# Mutating a minibinder against a PAS domain-containing protein

The target is a PAS domain-containing protein from an Anaerolineales bacterium, or possibly one domain of it.

Target sequence: MDKNKITLQDYAFFNRLLEGCQIVSRDFRYLFLNEVILEHGKRPWEELLGKTMMEVYPGIENTEMFAKLKEVMETGMPERMLNHFTYPDGSEAWFDLNILPWPDGALILSLDISAQKRLEQIEGTQR

Starting minibinder, 65 residues: DDDDEMTKGYSPEFKKYLAKSMKKFYKKNLPDFSDENEDKFEDYLKKGKFQKALGLISFLLRLQQ

In silico complex, binder last:
């Protein structure tokens, strides 16, 4: 794909496929979130903005995702991971995360791949 | 008006900080994209369209990966 020739059609298509975007500070406070990440987290922005990740999700500091987040902030090197998330109601989701250094924090990009994972489980096929 | 509800409650100072952070990130991480993309990005920020500006960032980052 030619990096120098981005069309409006490509951008519009990407927006519809939508990655969740969240910016967190160096002390792990939510600074900004797009609409898609609010859908991924099943929470309105009022419950997130200005709070730490640990306040919103007790125990998150003990996860592999949080360890990679800290590493990105410390080293400045991006990381990518598959993150399996269990909501308080017991339901599950799978996210393909891209974690990047941000000025005084990190940017976390999240693509919801749960539909693909659920389809694989129901049909018993491996793709 | 803006294209996101979330930033209506932000102070003018925090909006400026957020815009500055996005510009800094763009210049450091997305320098290989055309001036047209940077102009569109800057226009989104000038108009307070932070959701669209971040959307463009995430799109361009995916093209690099």
């Amino acid at each position: 794909m030619d990096k120098n020739k981005i069309t409006l059609q490509d951008y519009a298509f990407f927006n519809r496929l939508l990655e969740g975007c969240q910016i967190v500070s160096r002390d792990f406070r939510y600074l900004f979130l797009n609409e898609v990440i609010l859908e991924h987290g099943k929470r309105p922005w009022e419950e997130l903005l200005g709070k730490t990740m640990m306040e919103v999700y007790p125990g998150i500091e003990n996860t592999e995702m949080f360890a990679k987040l800290k590493e990105v902030m410390e080293t400045g090197m991006p990381e990518r991971m598959l993150n399996h998330f269990t909501y308080p109601d017991g339901s599950e989701a799978w996210f393909d995360l891209n974690i990047l250094p941000w000025p005084d924090g990190a940017l976390i990009l999240s693509l919801d791949i749960s539909a693909q994972k659920r389809l694989e489980q129901i049909e018993g096929t491996q793709r | 008006d803006d294209d996101d509800e979330m930033t209506k409650g932000y102070s003018p100072e925090f909006k400026k900080y957020l815009a500055k952070s996005m510009k800094k990130f763009y210049k450091k991480n997305l320098p290989d994209f055309s001036d047209e993309n940077e102009d569109k990005f800057e226009d989104y920020l000038k108009k307070g369209k932070f959701q669209k500006a971040l959307g463009l960032i995430s799109f361009l980052l995916r093209l690099q990966q």

The site centers on the target's strands, where Cys21, Leu31, Phe32, Trp102 and Leu107 form a largely hydrophobic surface, with Glu19, Asn34 and Trp45 nearby. The binder meets it mainly through helices 1, 2 and 4.

All structures and binding changes here come from computation rather than measurement. Each trial mutates the best design so far, called the parent sequence, and is compared with it.

## Trial 1: L54K

Leu54, in binder helix 4, rests against the target's Cys21 and Phe32. Lysine brings a large predicted loss. The variant cannot be placed reliably on the target, plausibly because burying a charge in this nonpolar patch is costly.

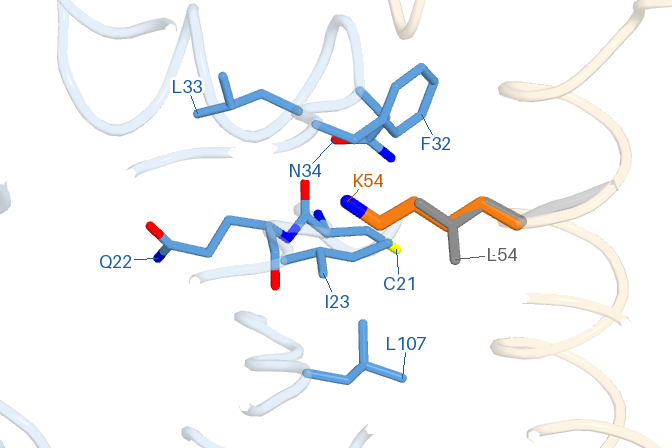
L54K overlaid on the parent's pose, with the old side chain gray, the new one orange, and target residues including Cys21 and Phe32 blue. Only one of the repeated predictions is pictured each time, with dashes for its possible hydrogen bonds; the text goes by what most predictions agree on, which may be fewer bonds.

## Trial 2: S21L + F59N

Ser21 in helix 2 touches target Trp102, while Phe59 in helix 4 meets target Ile6, Tyr11 and Phe14. Computed binding goes down sharply, and no dependable arrangement emerges. Crowding by leucine or loss of the aromatic ring could be responsible.

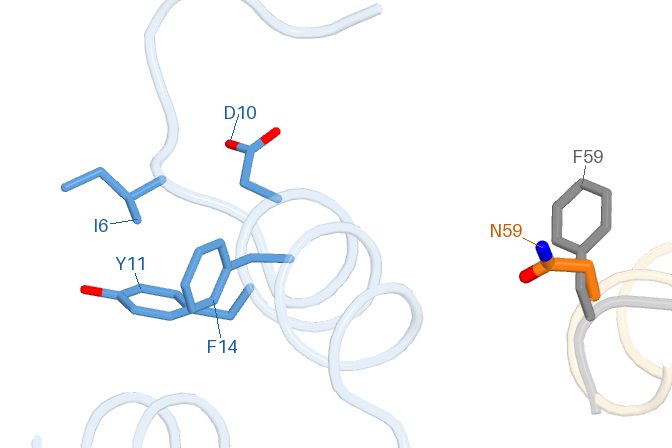
F59N beside target Ile6, Asp10, Tyr11 and Phe14.

## Trial 3: N37D

Asn37 in helix 3 only grazes target Ile6. With aspartate, predicted affinity increases, and N37D joins the parent sequence.

Asp37 lightly brushes target Asn4, Ile6 and Tyr11. Elsewhere, binder Lys40 picks up target Tyr11, binder Phe59 reaches target Leu18, and binder Arg62 is no longer near the positive charge of target Arg80. The benefit may therefore be indirect.

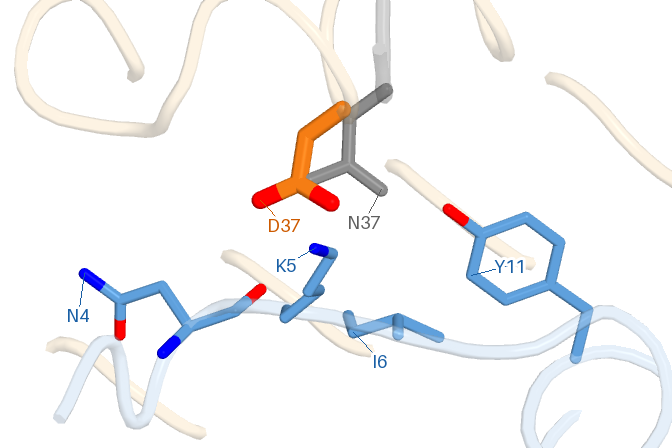
N37D near target Asn4, Lys5, Ile6 and Tyr11.

## Trial 4: G9K

Gly9 in helix 1 makes no lasting contact with the target. Lysine is predicted to be very damaging in this parent sequence. The modelled placement becomes uncertain, leaving no contacts to explain why.

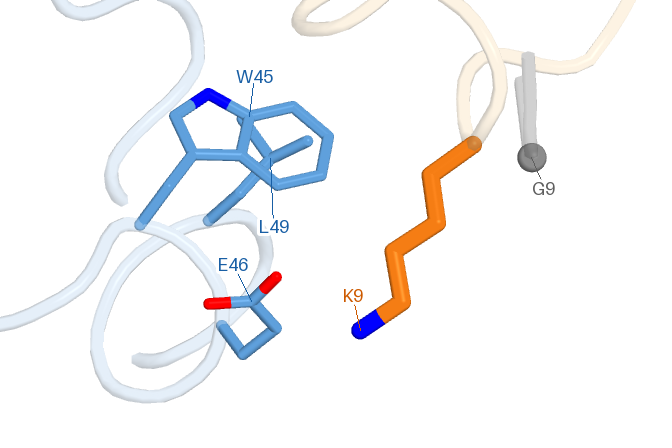
G9K with target Trp45, Glu46 and Leu49.

## Trial 5: F25S + F33K

Phe25 in helix 2 lies against target Trp102 and Leu107, while the binder's loop residue Phe33 has no regular partner on the target. The pair is computed to be strongly unfavorable.

Ser25 keeps target Trp102 and hydrogen-bonds to the backbone of Pro101, but loses Leu107. The binder shifts, drawing its Met6 away from target Leu33, Trp45 and Leu49. Lost hydrophobic bulk at position 25 is a plausible cause, though F33K may contribute.

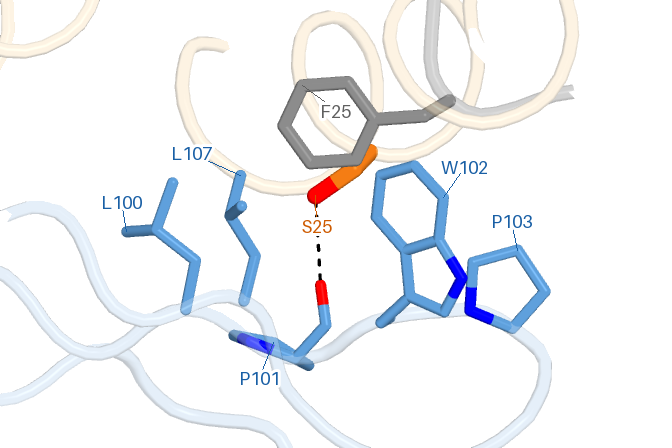
F25S facing target Pro101, Trp102 and Leu107.

## Trial 6: F25M

Here Phe25, the partner of target Trp102 and Leu107, changes alone. Predicted affinity decreases. Met25 retains both and adds target Leu100, yet the binder again moves and its Met6 loses the same neighbors. A flat, rigid ring may set the pose better than a flexible chain.

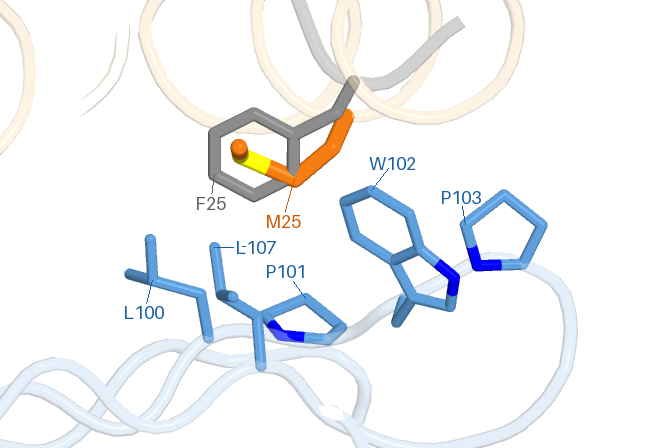
F25M among target Leu100, Trp102 and Leu107.

## Trial 7: D32Y

Asp32 sits in a binder loop without a persistent target contact. Tyrosine gives a predicted loss. It finds no partner either, and binder Phe59 parts from target Leu18. An altered loop shape is possible, but the contacts offer no direct explanation.

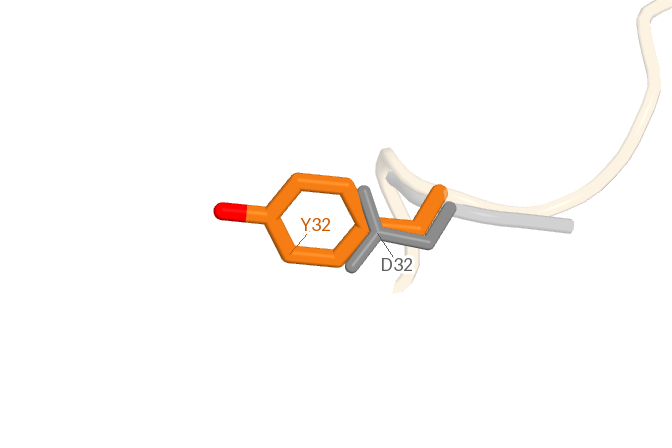
D32Y, with no target residue close enough to draw.

## Trial 8: Q51I

Gln51 in helix 4 touches target Phe32 and Asn34 and hydrogen-bonds to the backbone of target Leu33. Computed binding goes down steeply with isoleucine, and no credible pose remains. Its branched hydrocarbon side chain cannot make that hydrogen bond and may also fit poorly.

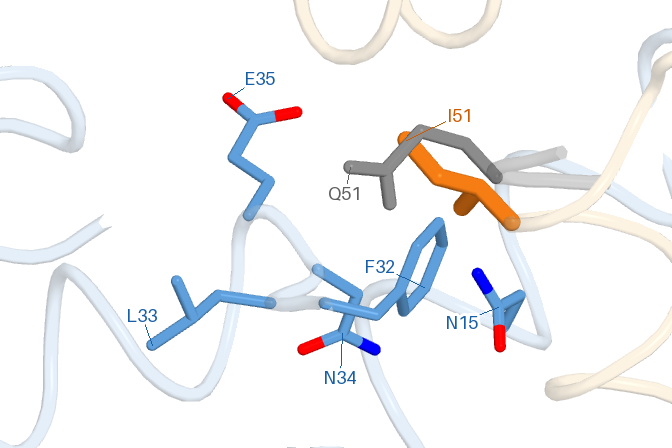
Q51I next to target Phe32, Leu33 and Asn34.

## Trial 9: L54M

Leu54, seated on target Cys21 and Phe32, becomes methionine. The result is a predicted gain, and the mutation is carried forward.

Met54 keeps those partners and extends to target Ile23, Trp102 and Leu107. Its longer, unbranched side chain probably fills the hydrophobic patch more fully, although binder Met6, Thr7 and Leu18 lose touch with target Phe32.

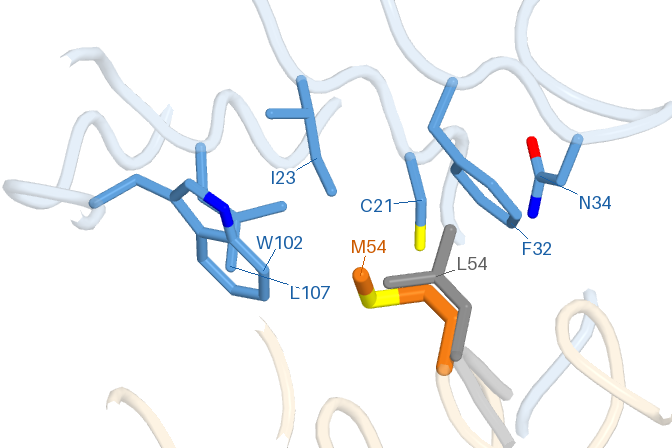
L54M with target Cys21, Ile23, Phe32, Trp102 and Leu107.

## Trial 10: Y17F + E38L

Tyr17 in helix 2 skims target Leu31, Pro103 and Asp104, and Glu38 in helix 3 has no stable target contact. Predicted affinity decreases greatly.

The binder adopts a different pose, with Phe17 against target Arg16. Removing a hydroxyl and a charge makes its surface greasier, which might encourage another orientation, but the two effects cannot be separated.

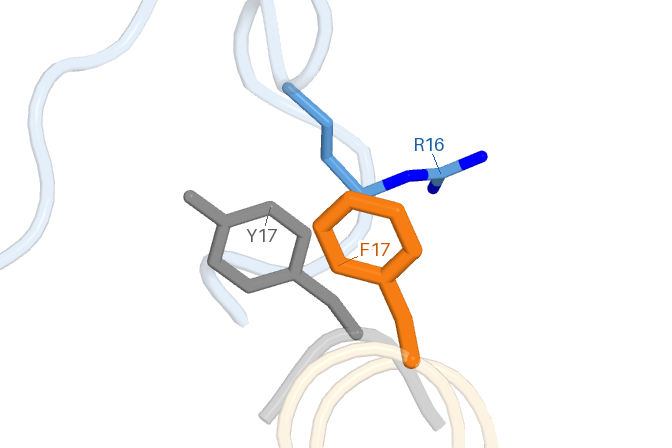
Y17F near target Arg16, with the parent binder overlaid on the new pose.

## Trial 11: G55A

Gly55 in helix 4 does not consistently touch the target. Alanine is predicted to be tolerated, with essentially no change, and the parent sequence keeps glycine.

Ala55 is likewise unengaged. Binder Phe25 gains target Leu100, while binder Asp2 approaches the similarly charged target Glu35, effects that may cancel.

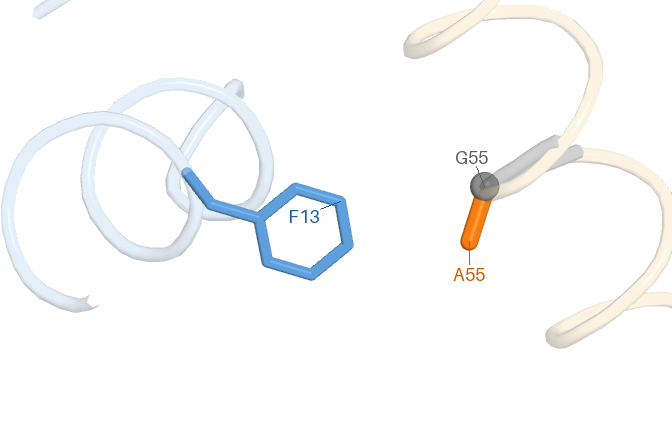
G55A with target Phe13.

## Trial 12: M54Q

Met54 nestles among target Cys21, Ile23, Phe32, Trp102 and Leu107. Glutamine is computed to be highly unfavorable, with no trustworthy placement. It is similar in length but polar, so this result and L54K both suggest that the position needs hydrophobicity.

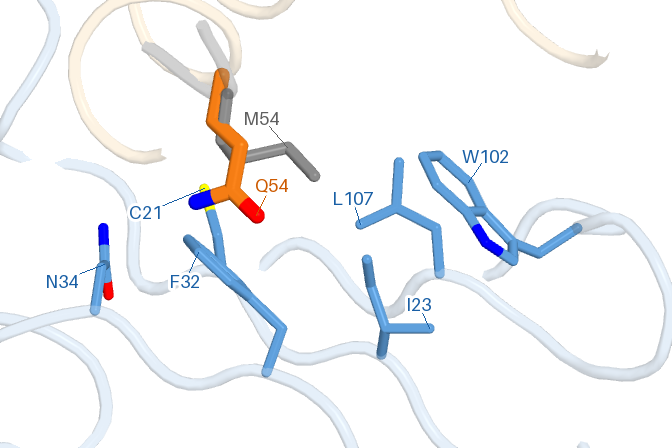
M54Q overlaid on the parent's pose, beside target Cys21, Ile23, Phe32 and Trp102.

## Trial 13: Y17R + F59L

Tyr17 has glancing contact with target Leu31, Pro103 and Asp104, whereas Phe59 by now has no lasting target partner. Together the mutations produce a large predicted loss.

Arg17 does not engage the target. Leu59 meets target Ile6 and Phe14, binder Lys40 hydrogen-bonds to the backbone of target Ile6, and binder Tyr44 touches target Tyr11. Losing Tyr17 may outweigh these additions, though that change is not tested alone.

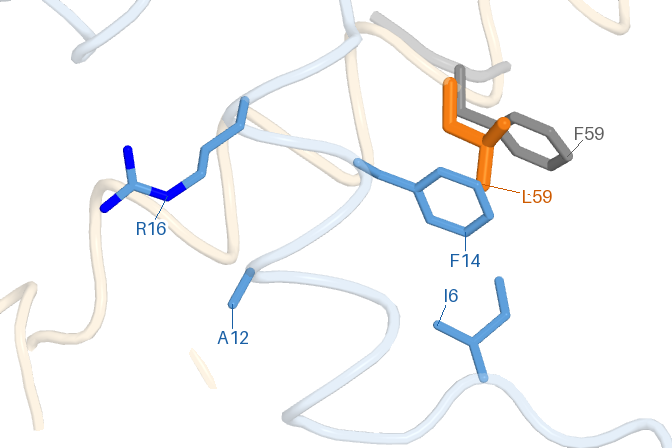
F59L alongside target Ile6, Ala12, Phe14 and Arg16.

## Trial 14: Y17N + M22I

In helix 2, Tyr17 brushes target Leu31, Pro103 and Asp104, and Met22 presses on target Phe32 and Trp102. Replacing both is predicted to be severely damaging.

The pose shifts, and neither new residue holds a target contact. Isoleucine may lack methionine's reach, or asparagine may weaken the helix.

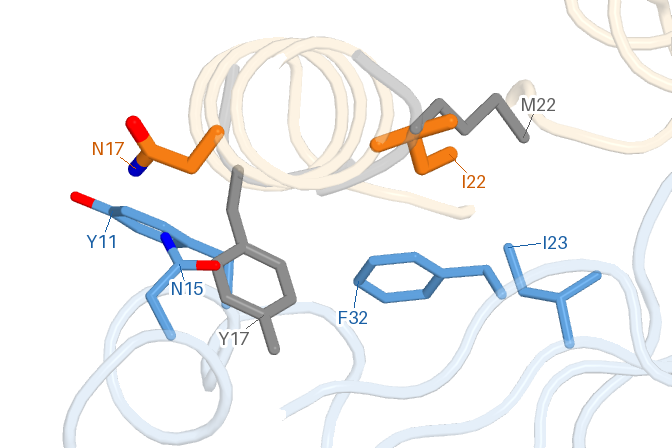
Y17N + M22I with target Tyr11, Asn15, Ile23 and Phe32, the parent binder overlaid on the new pose.

## Trial 15: M6D + Q51R

Met6 in helix 1 currently touches target Asn34 and Leu38. Gln51 contacts target Phe32, Asn34 and the Leu33 backbone. Computed binding goes far down.

Arg51 preserves glutamine's contacts, including the hydrogen bond, but Asp6 is disengaged and the binder shifts. Putting a charge in place of Met6 may be the problem, though arginine's bulk and charge could also matter.

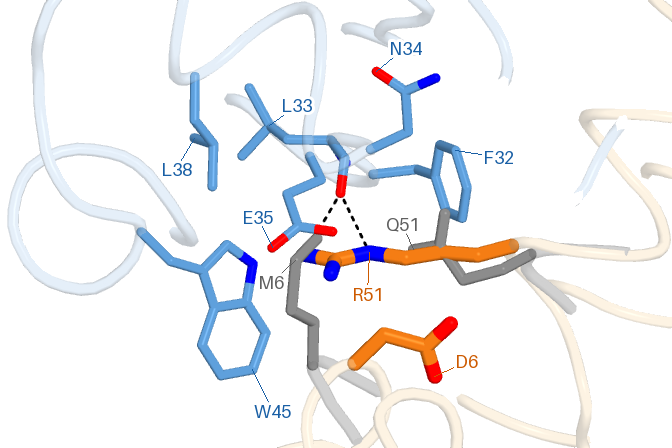
M6D + Q51R near target Phe32, Leu33, Asn34, Leu38 and Trp45.

## Trial 16: G9K + F59L

Neither Gly9 nor Phe59 maintains a target contact in the parent sequence. The combination is predicted to be advantageous, and both mutations are kept.

Lys9 lies against target Trp45, the pose shifts, and binder Met6 regains target Phe32. Leu59 has no regular partner. Lysine can pair well with an aromatic ring, but G9K alone gives a large predicted loss in trial 4. Any benefit from it may depend on Leu59, Met54 or both.

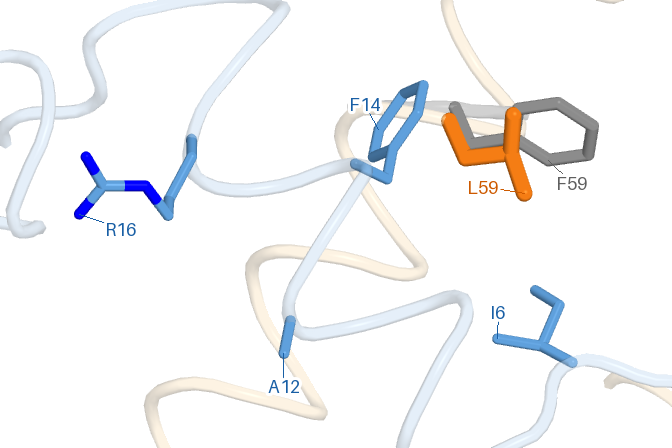
F59L shown with target Ile6, Ala12, Phe14 and Arg16.

## Trial 17: Q51N

Gln51 still meets target Phe32 and Asn34 and hydrogen-bonds to the Leu33 backbone. Shortening it by one carbon makes predicted affinity decrease sharply.

Asn51 retains only target Phe32. The binder moves, and its Met6 loses target Phe32, Leu33 and Leu49. The shorter amide probably cannot reach the backbone.

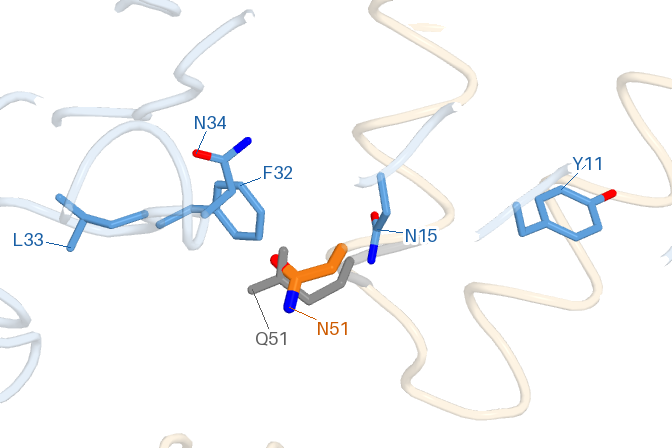
Q51N beside target Phe32, Leu33 and Asn34.

## The resulting design: G9K + N37D + L54M + F59L

The best design comes from trial 16. It shows a large predicted gain over the start, and its interface is modelled with confidence.

Final sequence: DDDDEMTKKYSPEFKKYLAKSMKKFYKKNLPDFSDEDEDKFEDYLKKGKFQKAMGLISLLLRLQQ

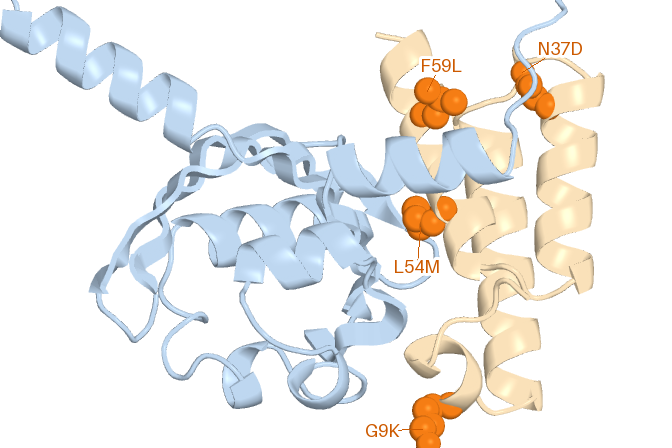
The final complex, with the target pale blue, the binder pale orange, and the G9K, N37D, L54M and F59L side chains as orange spheres.

## What this target wants

The predictions favor hydrophobic coverage of the target's Phe32 and Trp102. Methionine is the best residue tried at binder position 54, supported by Met22 and an aromatic Phe25. Binder Met6 extends that coverage to target Leu33, Trp45 and Leu49.

Around this core, the models favor polar groups with the right reach. Binder Gln51 and Tyr10 hydrogen-bond to the target backbone at Leu33 and Leu31, respectively. Target Glu19 takes a hydrogen bond from binder Ser58 and a salt bridge from binder Arg62. Of these binder positions, only 51 is varied. Asp37 is also favored in the binder, as are Lys9 and Leu59 together.

The predictions argue against polar or charged residues at binder position 54, shorter side chains at 51, replacing the ring at 25, and tyrosine at 32. Changes to binder Met6, Tyr17, Ser21 and Met22 deserve caution too, although their predicted losses all come from paired mutations.